# Side-chain changes at a nanobody interface with a DUF6916 protein

The nanobody covers a mixed surface on its target, a DUF6916 domain-containing protein from Hyphomicrobiales. The site spans a helix, several strands and neighbouring loops, with charged and nonpolar side chains close together. All structures and binding effects here are computed, and none is an experimental observation.

Target sequence: MTEPLSPADITADHFRPHIDKDFRIPGWPHPMTLTAVEARRLEEWERNIGLREPFSLVFRGPPGTVIGEGFYTIGLEGGPSFNLHLMPVHTVQSGQQNYQAAFN

Starting nanobody: EVQLVESGGRLVRTGGSLRLSCAASGRSFSIHYAGWFRQAPGKEREVVAAILKDGSYRWHADFVKGRFTISRDNAKNTVYLQMNSLKPEDTAVYYCAATVLDENGEWDSYWGQGTQVTVSS

Numbering is sequential along each chain rather than by an antibody scheme. Residues belong to the binder unless identified as the target's.

## CDR3 on the strands and CDR1 beside the helix

Introducing N104D and G105R into CDR3 gives a predicted loss against the starting design. Originally, binder N104 only grazes target V58 and Q100, while the G105 backbone hydrogen-bonds to target S56. The variant cannot be placed reliably, so its contacts and each mutation's contribution are unknown.

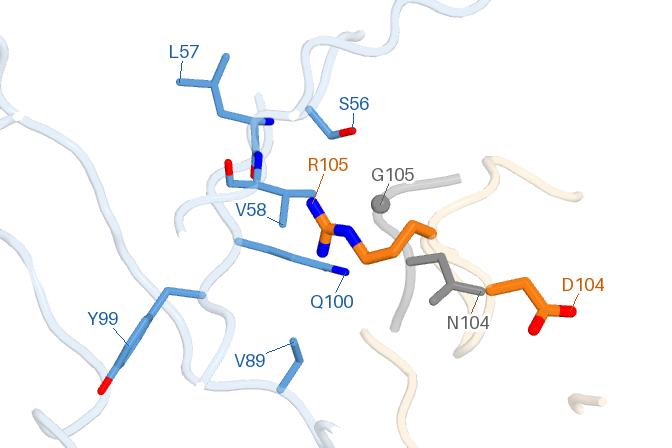
G105R and N104D are overlaid on the earlier pose near target S56, V58 and Q100, with old side chains gray, new ones orange and target residues blue. Each close-up shows one of several predicted models, with close polar atoms joined by dashes; some don't hold up in repeat predictions, and the text doesn't count them.

Y33Q in CDR1 with W59L in CDR2 scores below the starting design. Y33 hydrogen-bonds to target R40 and E46 and lies against target W45 and L51, while W59 covers target I49. Removing both rings plausibly reduces coverage of the helix, although no dependable pose is available to show this.

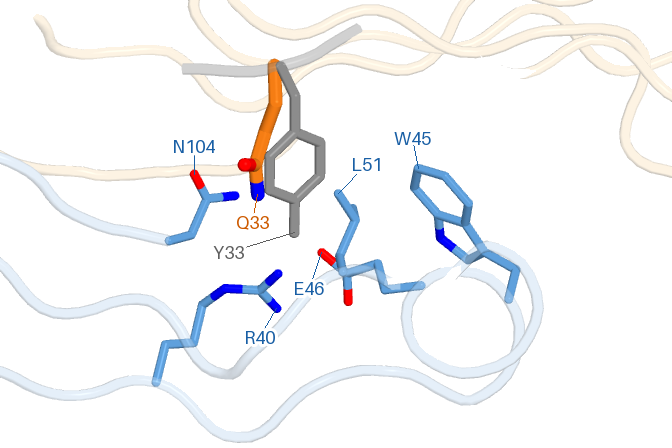
Y33Q is overlaid on the earlier pose beside target R40, W45, E46 and L51.

With W107F in CDR3, predicted affinity rises, and the mutation is carried forward. Phenylalanine gives up a hydrogen bond to the target E38 backbone but still rests against target R40, P54, F55 and S56. Elsewhere, H32 gains a hydrogen bond to the target F103 backbone, T99 gains one to target R40, and Y33 reaches target P54. The smaller ring may let the loops settle more closely.

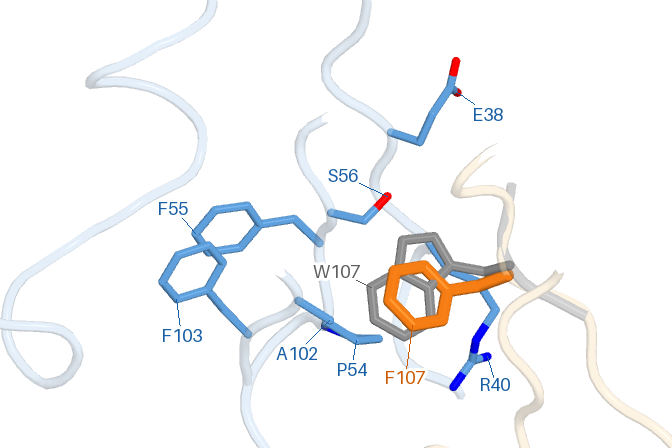
W107F is shown among target E38, R40, P54, F55 and S56.

F107I produces a large predicted loss against the new best design so far. The phenyl ring's seat against target R40 and P54 to S56 gives way to an uncertain pose, suggesting that a branched aliphatic group substitutes poorly for a flat ring.

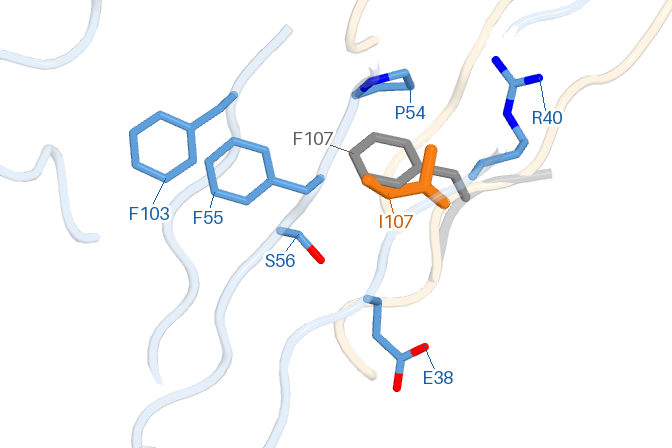
F107I is shown beside target R40, P54, F55 and S56.

Combining Y33F with the CDR3 mutation T99D weakens the modelled interaction. D99 turns a hydrogen bond with target R40 into a salt bridge. F33 still touches target W45 and L51 but lacks the hydroxyl that bonds to target R40 and E46. The salt bridge may not repay that loss, though the effects are not separated.

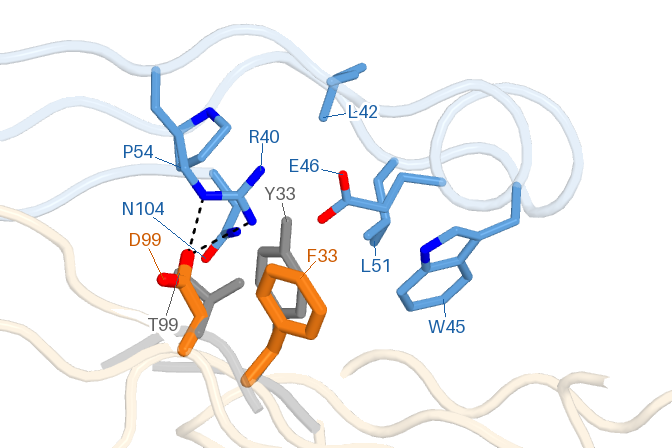
Y33F and T99D are shown with target R40, W45, E46 and L51.

G105M is expected to reduce affinity sharply. Glycine holds its backbone within hydrogen-bonding distance of target S56, whereas the methionine variant has no reliable placement. This close approach probably leaves little room for a side chain.

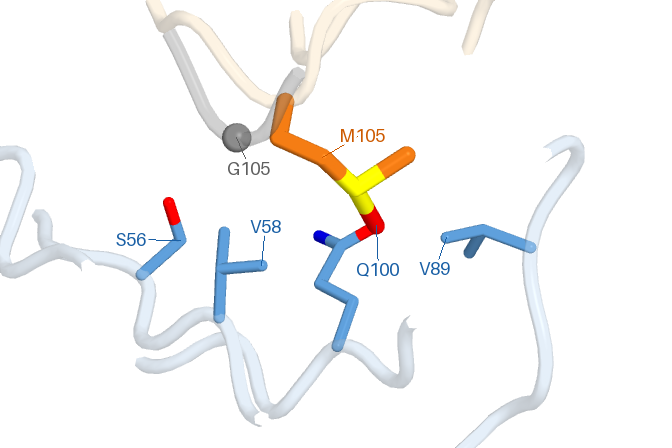
G105M is shown near target S56, V58, V89 and Q100.

Predicted affinity falls with Y33E. Glutamate forms a salt bridge with target R40 and a hydrogen bond with target N104, but sits near the like-charged target E46. The ring's nonpolar contacts disappear, as does the T99 bond to target R40. Repulsion and lost packing likely outweigh the new pairing.

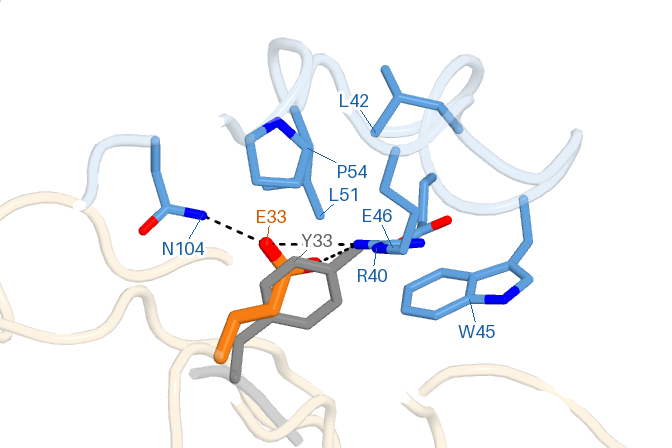
Y33E is shown with target R40, E46 and N104.

The CDR1 pair H32F and Y33R scores above the best design so far, and both are kept. F32 trades histidine's hydrogen bonds to target F103 and N104 for broader packing across target P54, A102, F103 and N104. R33 forms a salt bridge with target E46 and bonds to the target R52 backbone, despite approaching the positive target R40. It leaves target W45, which A50 now touches. Either mutation could drive the gain.

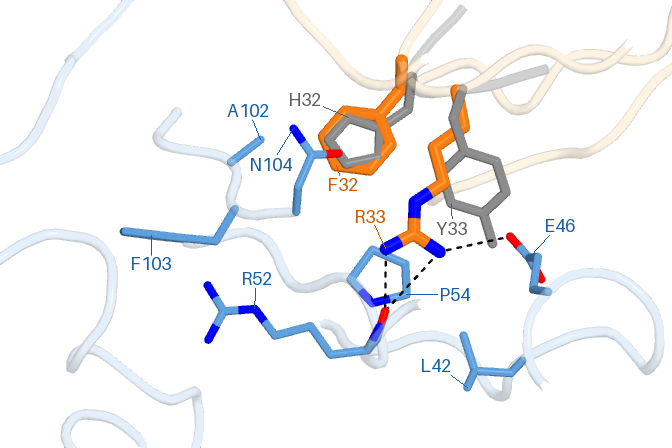
H32F and Y33R are shown with target E46, R52, P54, F103 and N104.

## Around target R40 and L51

S28G in CDR1 with T99V yields a predicted gain, and both are retained. Position 28 has no persistent target contact before or after. V99 replaces threonine's hydrogen bond to target R40 with nonpolar contact, and R33 no longer lies close to that arginine. Reduced repulsion is a plausible cause, though glycine could also alter the loop.

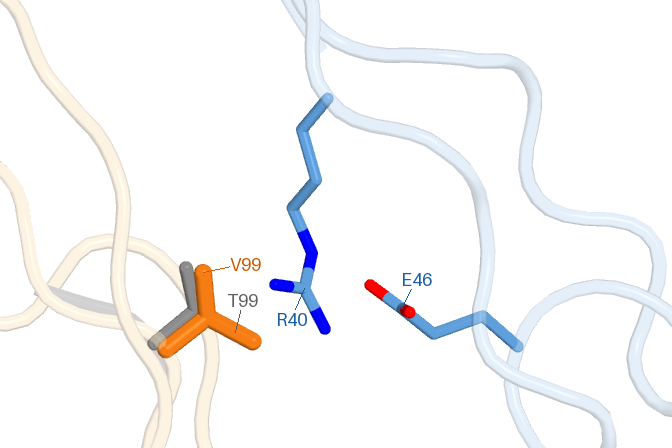
T99V is shown beside target R40 and E46.

When L52H in CDR2 accompanies F107Y, the modelled interaction gets much weaker. H52 preserves contact with target L51 and N104, and Y107 keeps its packing while adding a hydrogen bond to the target F55 backbone. The cost may lie elsewhere: F32 leaves target A102, R33 loses a hydrogen bond to target N104, and the E103 backbone loses one to target Q100.

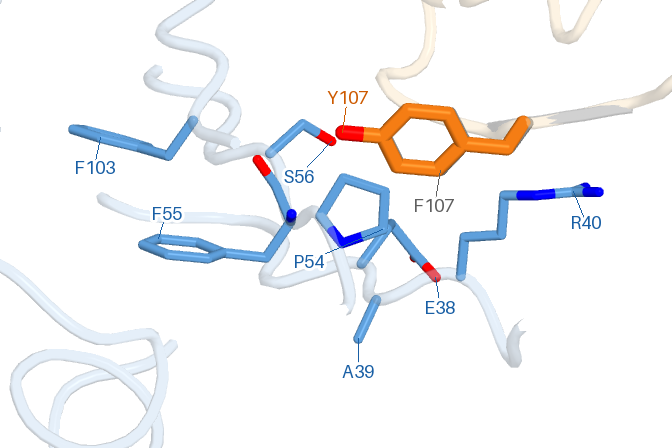
F107Y is shown among target R40, P54, F55 and S56.

L52T with the reversion V99T is expected to reduce affinity. The shorter T52 touches target N104 but no longer target L51. T99 recovers its hydrogen bond to target R40, and R33 again approaches that positive charge. New contacts from V47 and Y57 to the target helix apparently do not compensate.

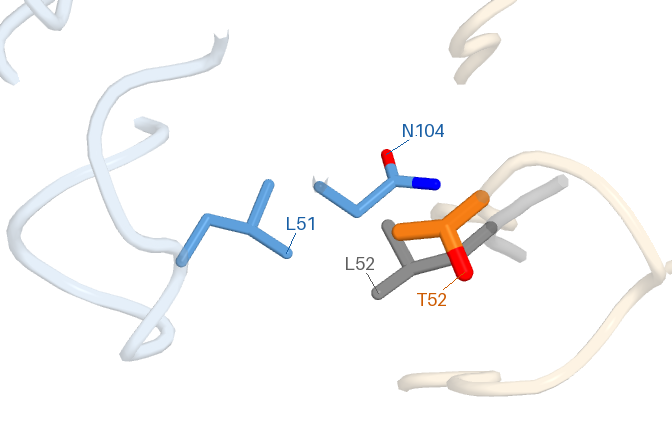
L52T is shown with target L51 and N104.

The variant carrying W59E and F107Y scores far below the best design so far. It replaces the ring covering target I49 with a charge and adds a hydroxyl to the ring beside target F55. Either could disturb packing, but the pose is too uncertain to tell.

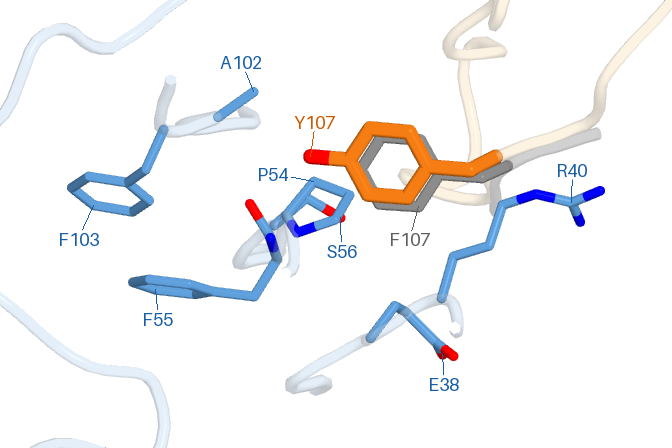
F107Y is shown near target E38, R40, P54 and F55.

## The target's C-terminal segment and adjoining surface

Predicted affinity falls steeply when F32Y is paired with E103D in CDR3. Y32 gains a hydrogen bond to the target F103 backbone but loses contact with target N104, as does R33. D103 touches target V89, giving up glutamate's contact with target H90 and its backbone bond to target Q100.

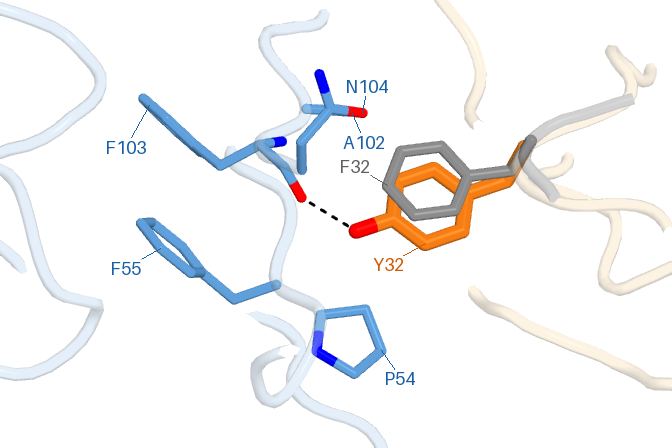
F32Y is shown with target P54, A102, F103 and N104.

E103D with another CDR3 mutation, S109Y, leaves predicted affinity about unchanged, and neither is adopted. D103 again exchanges target H90 and Q100 for target V89. Y109 leans on target E43, to which serine hydrogen-bonds, and bonds instead to target W45. Both mutations may be tolerated, or their effects may cancel.

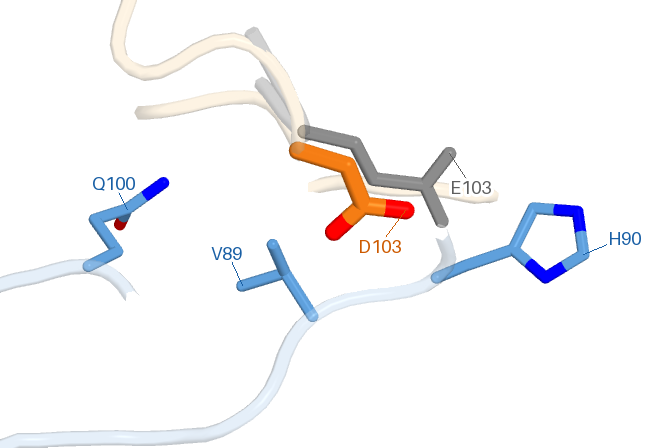
E103D is shown beside target V89, H90 and Q100.

F32Y alone causes a large predicted loss, enough to account for the earlier result with E103D. The bond to the target F103 backbone again appears while positions 32 and 33 both lose target N104. Accommodating the hydroxyl seems to displace CDR1 from a better fit.

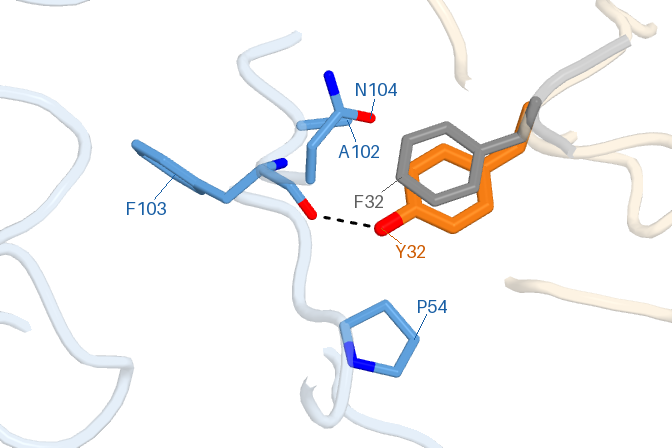
F32Y is shown against target P54, A102, F103 and N104.

Together, E103N and G105E greatly weaken the modelled interaction. E105 touches target V58 and Q100 but lacks glycine's backbone bond to target S56. N103 makes no lasting contact, and the backbone bonds from positions 102 and 103 to target Q100 vanish. As with G105M, added bulk may push CDR3 off the strands, although E103N could contribute.

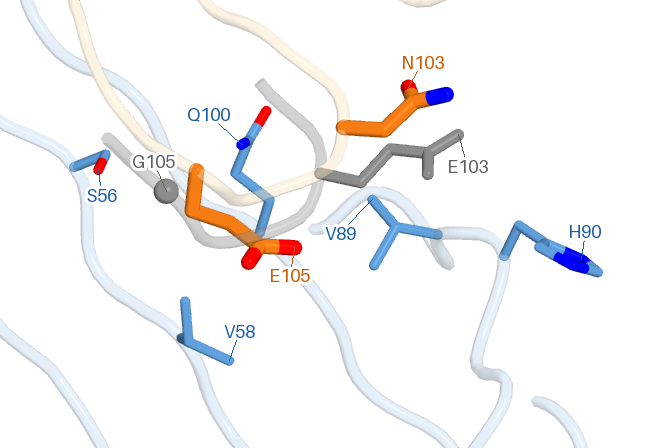
G105E and E103N are shown with target S56, V58, H90 and Q100.

R33L with L52F is expected to reduce affinity substantially. F52 keeps leucine's contacts with target L51 and N104. L33 lies against target W45, E46 and L51 but cannot reproduce arginine's salt bridge to target E46 or its hydrogen bonds to target R52 and N104. That missing polar network is the likelier cause, though neither mutation is tested alone.

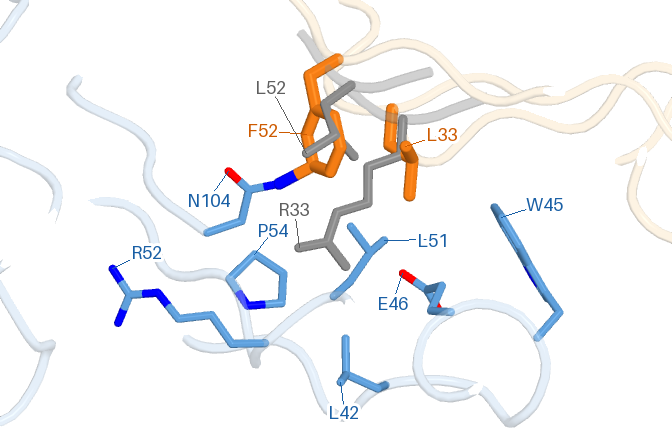
R33L and L52F are shown with target W45, E46, L51, R52 and N104.

## The whole interface

The best design overall carries S28G, H32F, Y33R, T99V and W107F, and its predicted affinity is far above that of the start.

Final nanobody: EVQLVESGGRLVRTGGSLRLSCAASGRGFSIFRAGWFRQAPGKEREVVAAILKDGSYRWHADFVKGRFTISRDNAKNTVYLQMNSLKPEDTAVYYCAAVVLDENGEFDSYWGQGTQVTVSS

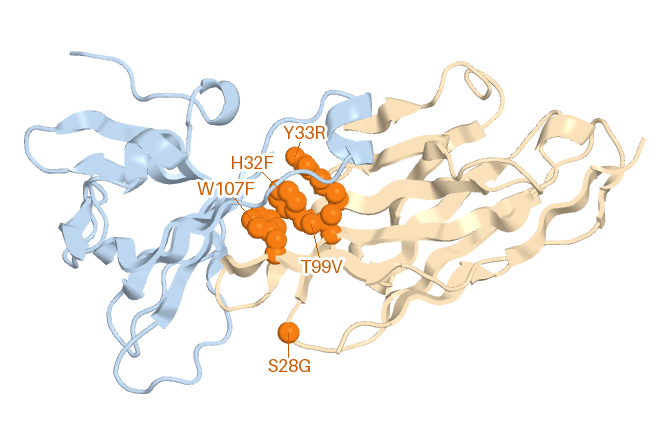
The final complex is shown with the target pale blue, the binder pale orange and side chains that differ from the start as orange spheres.

The predictions favor a CDR3 that lies close to the target's strands, with glycine at 105, backbone hydrogen bonds to target S56 and Q100, and phenylalanine at 107 against target R40 and P54 to S56. In CDR1 they favor phenylalanine at 32 over the target's C-terminal residues, together with arginine at 33 paired with target E46. Nonpolar contacts from V99, L52 and W59 to target R40, L51 and I49, respectively, support this arrangement, though the evidence for them comes only from paired mutations.

The predictions disfavor bulk at 105, isoleucine at 107, tyrosine at 32 and glutamate at 33. Tyrosine at 107 and glutamine or nonpolar residues at 33 also fare poorly in the combinations tried. On this surface, an added hydrogen bond or salt bridge is not expected to help when it disrupts neighbouring contacts.